The starting design is an antibody Fv directed at a DUF4286 family protein from a Chitinophagaceae bacterium.

Target: MIVYNITMQVSWAVHVAWRQWLADEYLPAILATGLFTHYQLVRVMEVDEEEGATYAMQLYSSDIQTFREFRNSHLPGLQNIERNLWGDNVFSFNSLMEVIN

Starting design: VH: DVQLKQSGSSLVQPSQSLSVTCTVSGFSLTSHYVHWVRQSPGKGLEWLGVILLKRLAGYNAAFISRLSITKDNSKSQVFFKMNSLQARDTAIYYCARPLRPKLPWDPLAYWGQGTSVTVSS VL: DIQVTQTPSSLSASLGGKVTITCKTSQDIYKNLAWYQHKPGKGPRLLIHYASNLEPGIPSRFSGSGSGRDYSFSISNLEPEDIATYYCLQFLIDLTFGGGTKLEIK

In silico complex, binder last:
Amino acid sequence: MIVYNITMQVSWAVHVAWRQWLADEYLPAILATGLFTHYQLVRVMEVDEEEGATYAMQLYSSDIQTFREFRNSHLPGLQNIERNLWGDNVFSFNSLMEVIN
Amino acid sequence: DVQLKQSGSSLVQPSQSLSVTCTVSGFSLTSHYVHWVRQSPGKGLEWLGVILLKRLAGYNAAFISRLSITKDNSKSQVFFKMNSLQARDTAIYYCARPLRPKLPWDPLAYWGQGTSVTVSS
Amino acid sequence: DIQVTQTPSSLSASLGGKVTITCKTSQDIYKNLAWYQHKPGKGPRLLIHYASNLEPGIPSRFSGSGSGRDYSFSISNLEPEDIATYYCLQFLIDLTFGGGTKLEIK
């Protein structure tokens, strides 16, 4: 089981609109690929929130090959939409992890 | 039955604006994206932009300064507006829907009938 | 931007013959390529998606193949109704059409 974690730092200026877009468009598009079995969306607590909020989206893929299909065939277009809509108001970074237990 | 119906042909003076309405049926604008494409005599098919499931839009960089795509989900209508038209903008303008729901980048499977736009010299 | 180079720009072929059209992309698009038929007075018609998947109702004499940066489209047993302009479309990042191929049957 593979976990693709996306951490997103979102400025307060766009926070409401970004939350709506994430729920209504971004996450549905990711899930419509059929390449993830489940997900968690969490808000990161006990961090500096003066500039905005921090969220993490954890996407669970059955194996590394399934994740690589998402990364190669879907992620570039999704990141392009995100960058065009939000620019410097959203900063993201990600990690790829394996479930140990 | 999926249909996209566009407003009719336009004759436009140079530097004026074009407005085209695409009225959709057989699907919801809350579940499917709508794209705009034009076909010009010299360039063939050219992607212009997409209206997202809410009210945000994505645009081809070459057109972003003069293009506005909006919609009304309750009326099943998408509105295309392009400003500052010149002779090179003479084309047939299409609205089109991707094959699958919820995917913004997917092959365009359902097309409007086209709106012929002529920019007079 | 992903550049799409479609060749040839025009073709002339005989009834019952076979033609092949090529699209090359500036980067790997992982089979995110579609083929369209466009006739005057109508919207483009989707023939093939994901490089090789024939759409419902499209005759089996149409075919597509390829991967990476190199894709091919073929029509066998050419019929008069195949007179059209054909386009490829990359749909990995934005949408980019190839330049088109005008097909004539002599």
């Amino acid at each position: 089981m593979i976990v693709y974690n996306i951490t997103m730092q979102v400025s307060w200026a766009v926070h409401v609109a970004w939350r709506q877009w994430l729920a209504d468009e971004y996450l549905p598009a990711i899930l419509a690929t059929g390449l993830f079995t489940h997900y968690q969306l969490v808000r990161v607590m006990e961090v500096d929130e003066e500039e905005g909020a921090t969220y993490a989206m954890q996407l669970y893929s059955s194996d590394i090959q399934t994740f690589r299909e998402f990364r190669n065939s879907h992620l570039p277009g999704l990141q392009n939409i995100e960058r065009n809509l939000w620019g410097d108001n959203v900063f993201s970074f990600n990690s790829l992890m394996e479930v140990i237990n | 039955d999926v249909q996209l119906k566009q407003s009719g042909s336009s004759l436009v003076q140079p530097s004026q604006s074009l407005s085209v309405t695409c009225t959709v049926s057989g699907f919801s604008l809350t579940s499917h994206y709508v794209h705009w494409v034009r076909q010009s005599p010299g360039k063939g098919l050219e992607w212009l932009g997409v209206i997202l499931l809410k009210r945000l839009a994505g645009y081809n960089a070459a057109f972003i300064s003069r293009l506005s795509i909006t919609k009304d989900n309750s009326k099943s209508q998408v509105f295309f507006k392009m400003n500052s038209l010149q002779a090179r903008d003479t084309a047939i303008y299409y609205c089109a829907r991707p094959l699958r729901p919820k995917l913004p980048w997917d092959p365009l499977a359902y097309w409007g009938q086209g709106t012929s736009v002529t920019v007079s010299s | 931007d992903i550049q799409v180079t479609q060749t040839p720009s025009s073709l002339s072929a005989s009834l019952g013959g076979k033609v092949t059209i090529t699209c090359k992309t500036s980067q790997d698009i992982y089979k995110n390529l579609a083929w369209y038929q466009h006739k005057p007075g109508k919207g483009p018609r989707l023939l093939i998606h994901y490089a090789s998947n024939l759409e419902p109702g499209i005759p089996s004499r149409f075919s597509g193949s390829g991967s990476g940066r190199d894709y091919s489209f073929s029509i066998s047993n050419l019929e008069p109704e195949d007179i059209a302009t054909y386009y490829c479309l990359q749909f990995l990042i934005d949408l980019t059409f190839g330049g088109g191929t005008k097909l004539e049957i002599k």

Binder residues carry H: (heavy chain) or L: (light chain), and target residues have no prefix. Numbering is sequential along each chain. Every structure here, and every gain, loss or neutral effect, is computed rather than measured.

The Fv sits against target helices. H:Y33 hydrogen-bonds to E25, while CDR-H2 meets the acidic pair D24 and E25 and the hydrophobic pair L85 and W86. CDR-H3 covers P28, A32, G77 and I81, and the light chain rests along N72, S73, P76 and N80. Each round makes a substitution in the template, the best design so far.

## Round 1: H:L53A

H:L53A shortens a CDR-H2 leucine that lies against E25 and hydrogen-bonds to it through the backbone. In terms of predicted binding, this is a large step backward from the template. The variant cannot be placed reliably on the target. Alanine could make the same backbone bond, so the leucine's bulk probably matters, perhaps by supporting the loop.

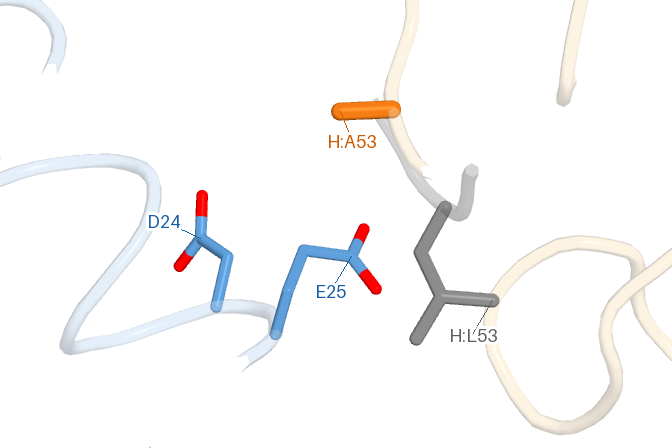
H:L53A near D24 and E25, with the old side chain gray, the new one orange and target residues blue. Each close-up shows one of several predicted models, with close polar atoms joined by dashes; the text counts only contacts that most of the models share.

## Round 2: H:W105D

H:W105D puts aspartate in place of a CDR-H3 tryptophan that covers G77 and I81 and hydrogen-bonds to the G77 backbone. Adding it is expected to make binding much weaker. No dependable binding mode emerges. A small, charged side chain probably cannot replace a broad ring over the flat helix surface that glycine leaves open.

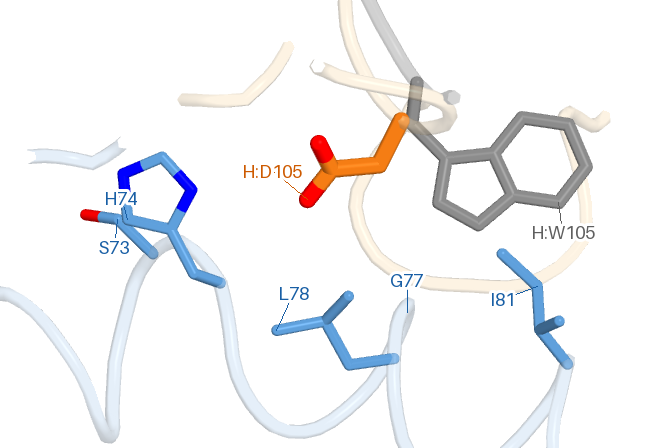
H:W105D with S73, H74, G77, L78 and I81.

## Round 3: H and L interface position L:N32L

L:N32L replaces a CDR-L1 asparagine that only grazes S73. The computed outcome is a large loss of binding, with no well-defined complex. So light a contact does not explain the loss, though the polar amide may help organize the neighboring loops.

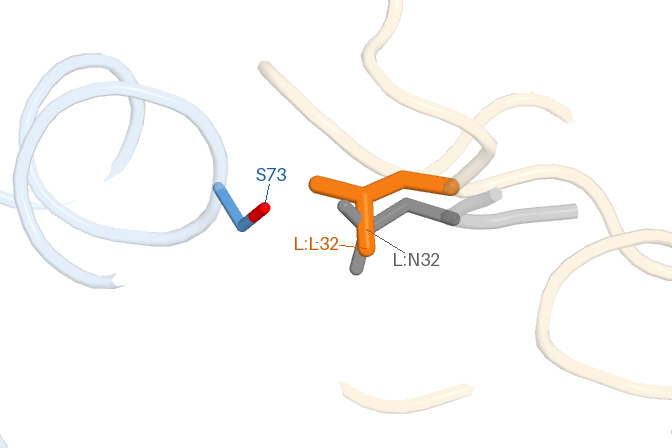
L:N32L beside S73.

## Round 4: H:L53N

H:L53N swaps the leucine against E25 for a polar residue of similar size. For modelled binding, it is a major step back from the template. The variant's placement is uncertain. Together with round 1, this suggests that the position needs hydrophobic character as well as bulk.

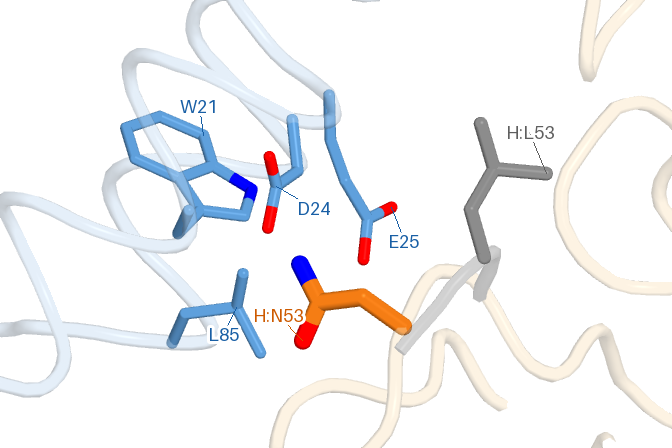
H:L53N laid onto the template's pose, with W21, D24, E25 and L85.

## Round 5: H:L56W

H:L56W enlarges a CDR-H2 leucine that rests on L85 and W86. Adding it is predicted to make binding tighter, and the variant becomes the template. The tryptophan keeps L85, gives up W86 and reaches A17, W21 and E25. H:R55 gains a hydrogen bond to Q20, while H:L52 leaves L85. The larger ring likely helps by spanning more of the surface between the helices.

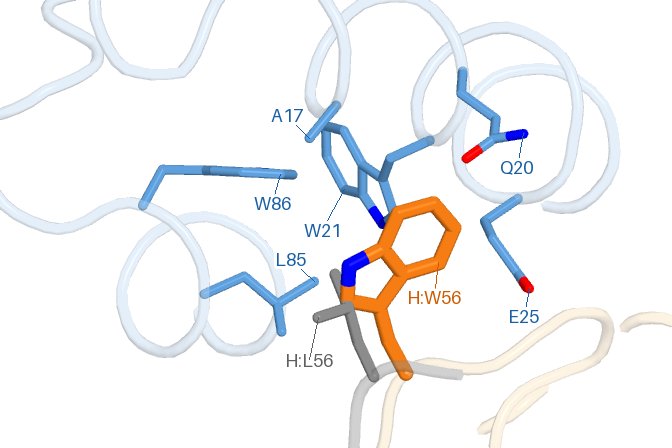
H:L56W among A17, Q20, W21, E25, L85 and W86.

## Round 6: L:Y30F

L:Y30F removes the hydroxyl from a CDR-L1 tyrosine lying against N72. The predicted outcome is no real change in binding, so the template keeps tyrosine. Phenylalanine makes the same contact, which suggests that the hydroxyl contributes little.

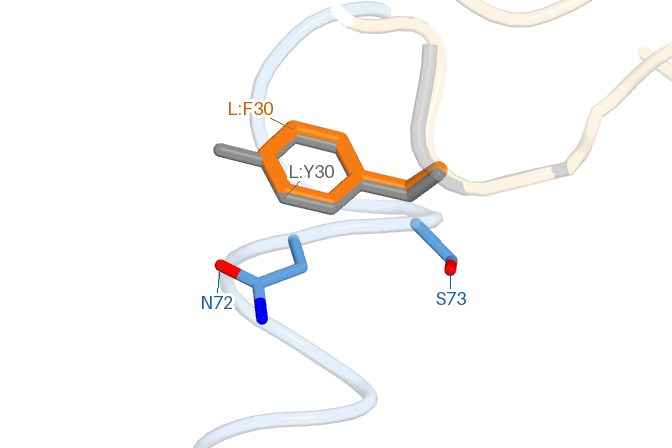
L:Y30F beside N72 and S73.

## Round 7: H:W56K

H:W56K puts lysine in place of the tryptophan touching A17, W21, E25 and L85. In terms of computed binding, it is a step backward, and tryptophan stays. Lysine holds only L85, and the bond from H:R55 to Q20 disappears, although H:L52 regains L85. Despite the acidic E25 nearby, broad coverage seems to matter more here than positive charge.

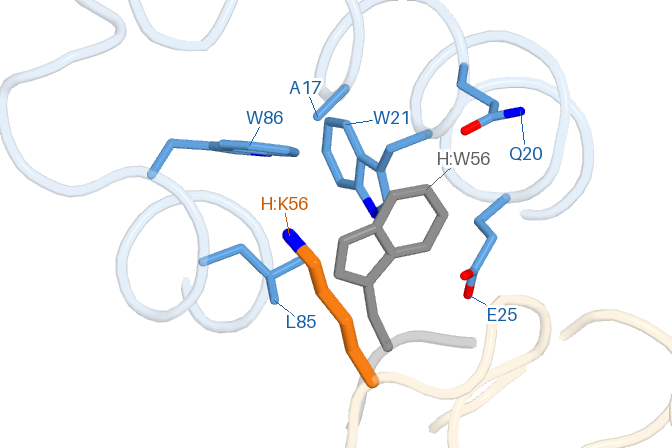
H:W56K among A17, Q20, W21, E25, L85 and W86.

## Round 8: L:I93Y

L:I93Y brings an aromatic ring to a CDR-L3 position where isoleucine contacts P76 and N80. Adding it is expected to weaken binding greatly, so it is dropped. Tyrosine keeps both contacts and adds a backbone hydrogen bond to N80, while L:D94 loses its bond to that residue. This exchange hardly explains so large a loss. The long ring may fit less comfortably than a compact branched side chain.

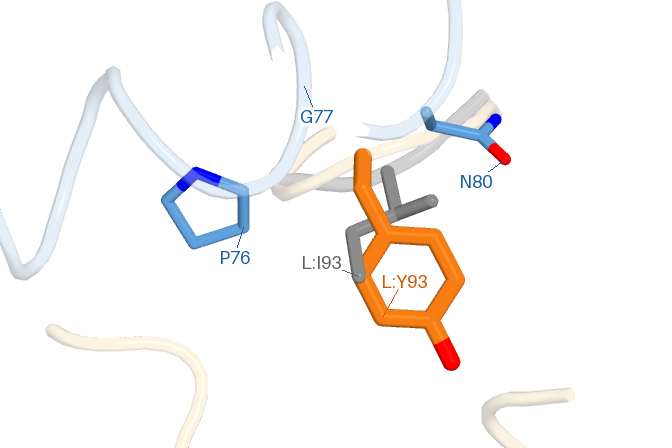
L:I93Y with P76, G77 and N80.

## Round 9: H:G58V

H:G58V adds a side chain at a CDR-H2 glycine that has no lasting contact with the target. The modelled outcome is a gain in binding, and the substitution joins H:L56W in the template. Valine settles against I81 and N84. Across the interface, L:N32 now contacts and hydrogen-bonds to S73. The valine probably fills unused space and may adjust how the whole Fv sits.

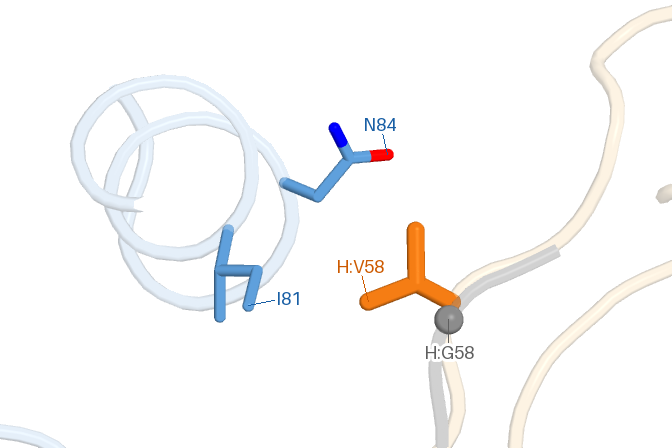
H:G58V beside I81 and N84.

## Round 10: H:L103Y

H:L103Y replaces a CDR-H3 leucine that now lies on A32 and T33. In terms of predicted binding, it falls far behind the template and is not kept. No reliable arrangement of the complex results. Tyrosine may be too long and rigid for a spot so close to the helix.

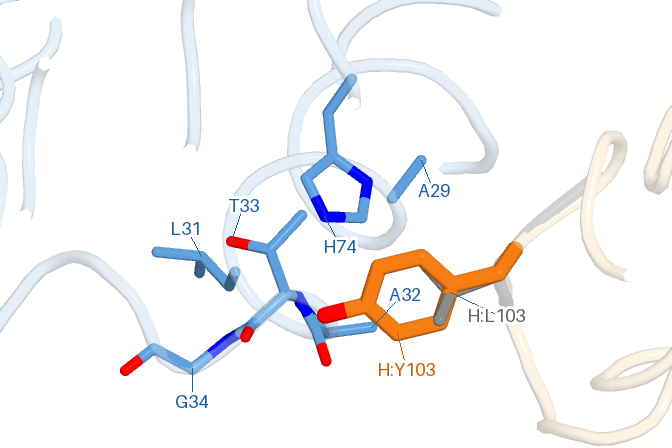
H:L103Y laid onto the template's pose, with A29, L31, A32, T33, G34 and H74.

## Round 11: H:K102G

H:K102G removes a CDR-H3 lysine side chain that leans on P28 and A32. This is predicted to make binding tighter, and it is carried forward. Glycine only brushes A29 and A32. H:K54 shifts its packing from Q20 to D24, and E25 loses both its hydrogen bond with H:Y33 and its packing with H:L53. These mostly lost contacts do not explain the gain. Glycine may let the loop relax, or the lysine's charge may have been poorly placed against nonpolar residues.

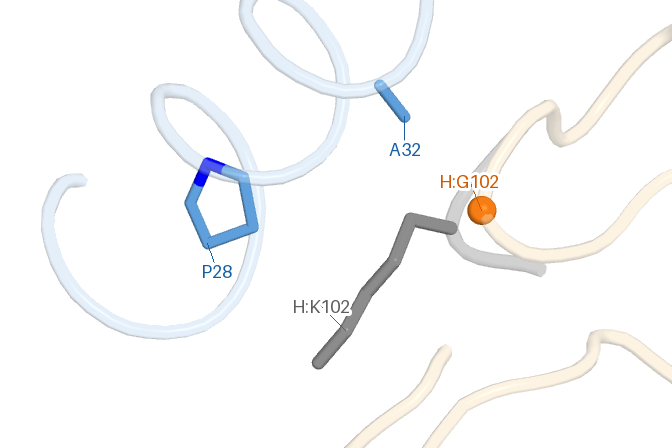
H:K102G beside P28 and A32.

## Round 12: H:P104R

H:P104R exchanges the CDR-H3 proline on I81 for arginine. The computed outcome is a severe loss of binding, so proline stays. The variant has no convincing position on the target. Arginine likely removes a constraint on the loop while bringing a bulky charge to a hydrophobic patch.

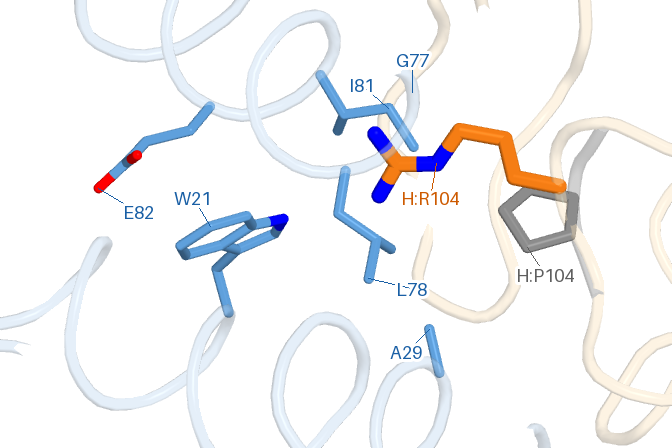
H:P104R laid onto the template's pose, with W21, A29, G77, L78, I81 and E82.

## Round 13: H:L53I

H:L53I changes the branching of the leucine whose backbone still bonds to E25. In terms of expected binding, it is neither a gain nor a loss, and the template is unchanged. The backbone bond persists, though L:I93 loses contact with P76. Since isoleucine serves where alanine and asparagine do not, the requirement appears to be hydrophobic bulk.

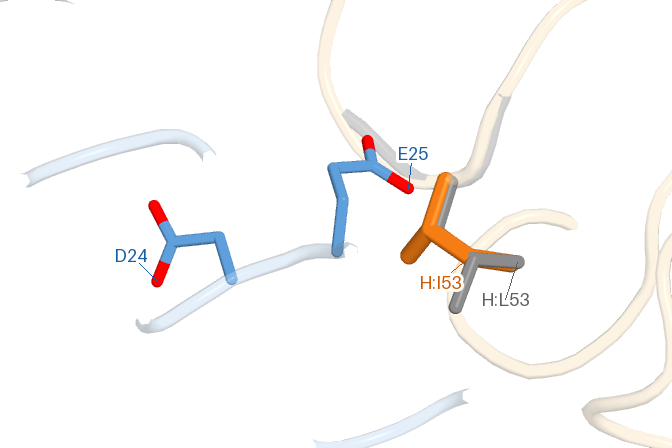
H:L53I near D24 and E25.

## Round 14: L:L92H

L:L92H replaces a CDR-L3 leucine that touches S73 and P76 and shares a backbone-to-backbone hydrogen bond with G77. Adding it is predicted to leave binding about the same, so leucine stays. Histidine retains P76 and the G77 bond, and trades S73 for a hydrogen bond to the N72 backbone. L:N32 moves its bond to the S73 backbone, H:L53 packs against E25 again, and L:I93 leaves P76. These changes plausibly cancel out.

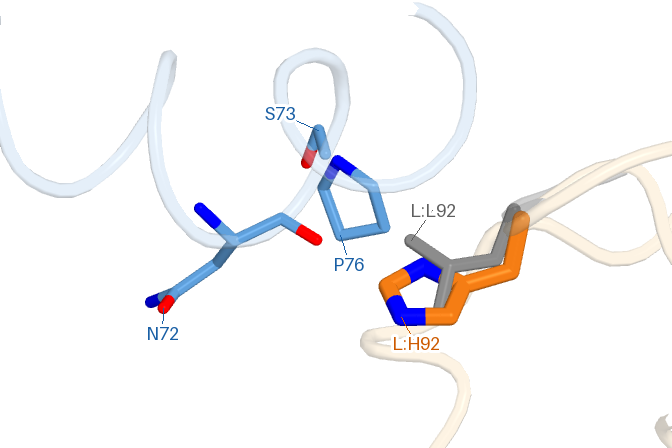
L:L92H with N72, S73 and P76.

## Round 15: L:L92F

L:L92F puts phenylalanine in place of the same leucine on S73 and P76. The modelled outcome is no real change in binding, and the template stands. The ring contacts N72 and P76, and the G77 bond remains. L:N32 gains a bond to the N72 backbone, while L:I93 again leaves P76. The position may be tolerant because all three residues preserve its P76 contact and G77 bond.

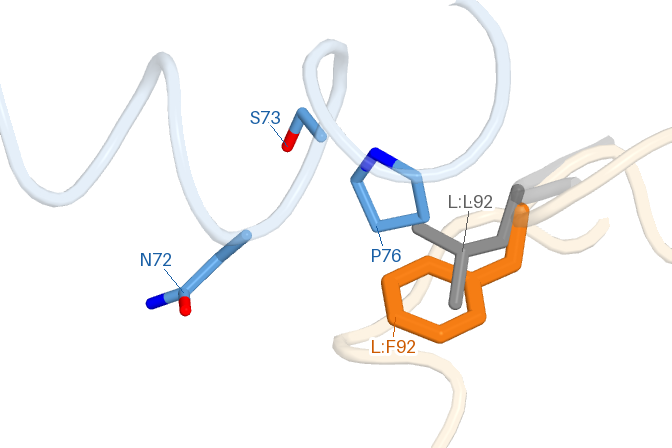
L:L92F with N72, S73 and P76.

## The final design

The best design is H:L56W/H:G58V/H:K102G. It is predicted to bind far better than the start, and its interface is modelled with confidence.

Final design: VH: DVQLKQSGSSLVQPSQSLSVTCTVSGFSLTSHYVHWVRQSPGKGLEWLGVILLKRWAVYNAAFISRLSITKDNSKSQVFFKMNSLQARDTAIYYCARPLRPGLPWDPLAYWGQGTSVTVSS VL: DIQVTQTPSSLSASLGGKVTITCKTSQDIYKNLAWYQHKPGKGPRLLIHYASNLEPGIPSRFSGSGSGRDYSFSISNLEPEDIATYYCLQFLIDLTFGGGTKLEIK

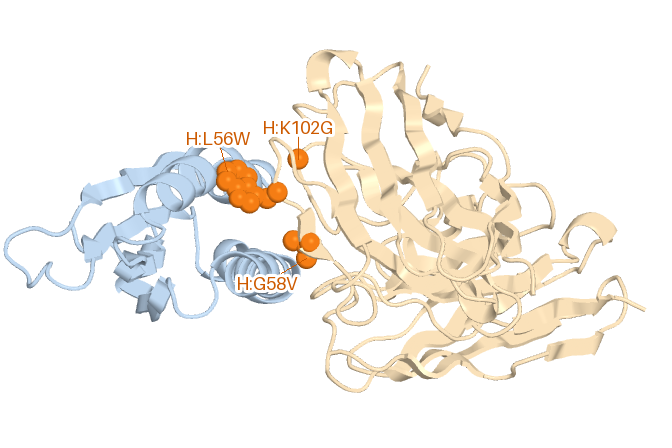
The final complex, with the target pale blue, the binder pale orange and H:L56W/H:G58V/H:K102G marked by orange spheres.

## What the target wants

The predictions favor a hydrophobic center around I81, formed by H:L52, valine at H:58, proline at H:104 and tryptophan at H:105. Beside it, they favor a broad aromatic at H:56 to span W21 and L85, leucine at H:103 against A32 and T33, and glycine over lysine at H:102. At the acidic edge, H:K54 forms a salt bridge with D24 and the CDR-H2 backbone bonds to E25, with leucine or isoleucine preferred at H:53. Nearby, H:R55 bonds to Q20.

On the light chain, the predictions favor asparagine at L:32 beside S73 and isoleucine at L:93 against P76 and N80. L:30 accepts tyrosine or phenylalanine, and L:92 accepts leucine, histidine or phenylalanine.

They disfavor the charged replacements tried at H:56, H:104 and H:105, a small or polar residue at H:53, leucine at L:32, and tyrosine in place of the branched side chains at H:103 and L:93.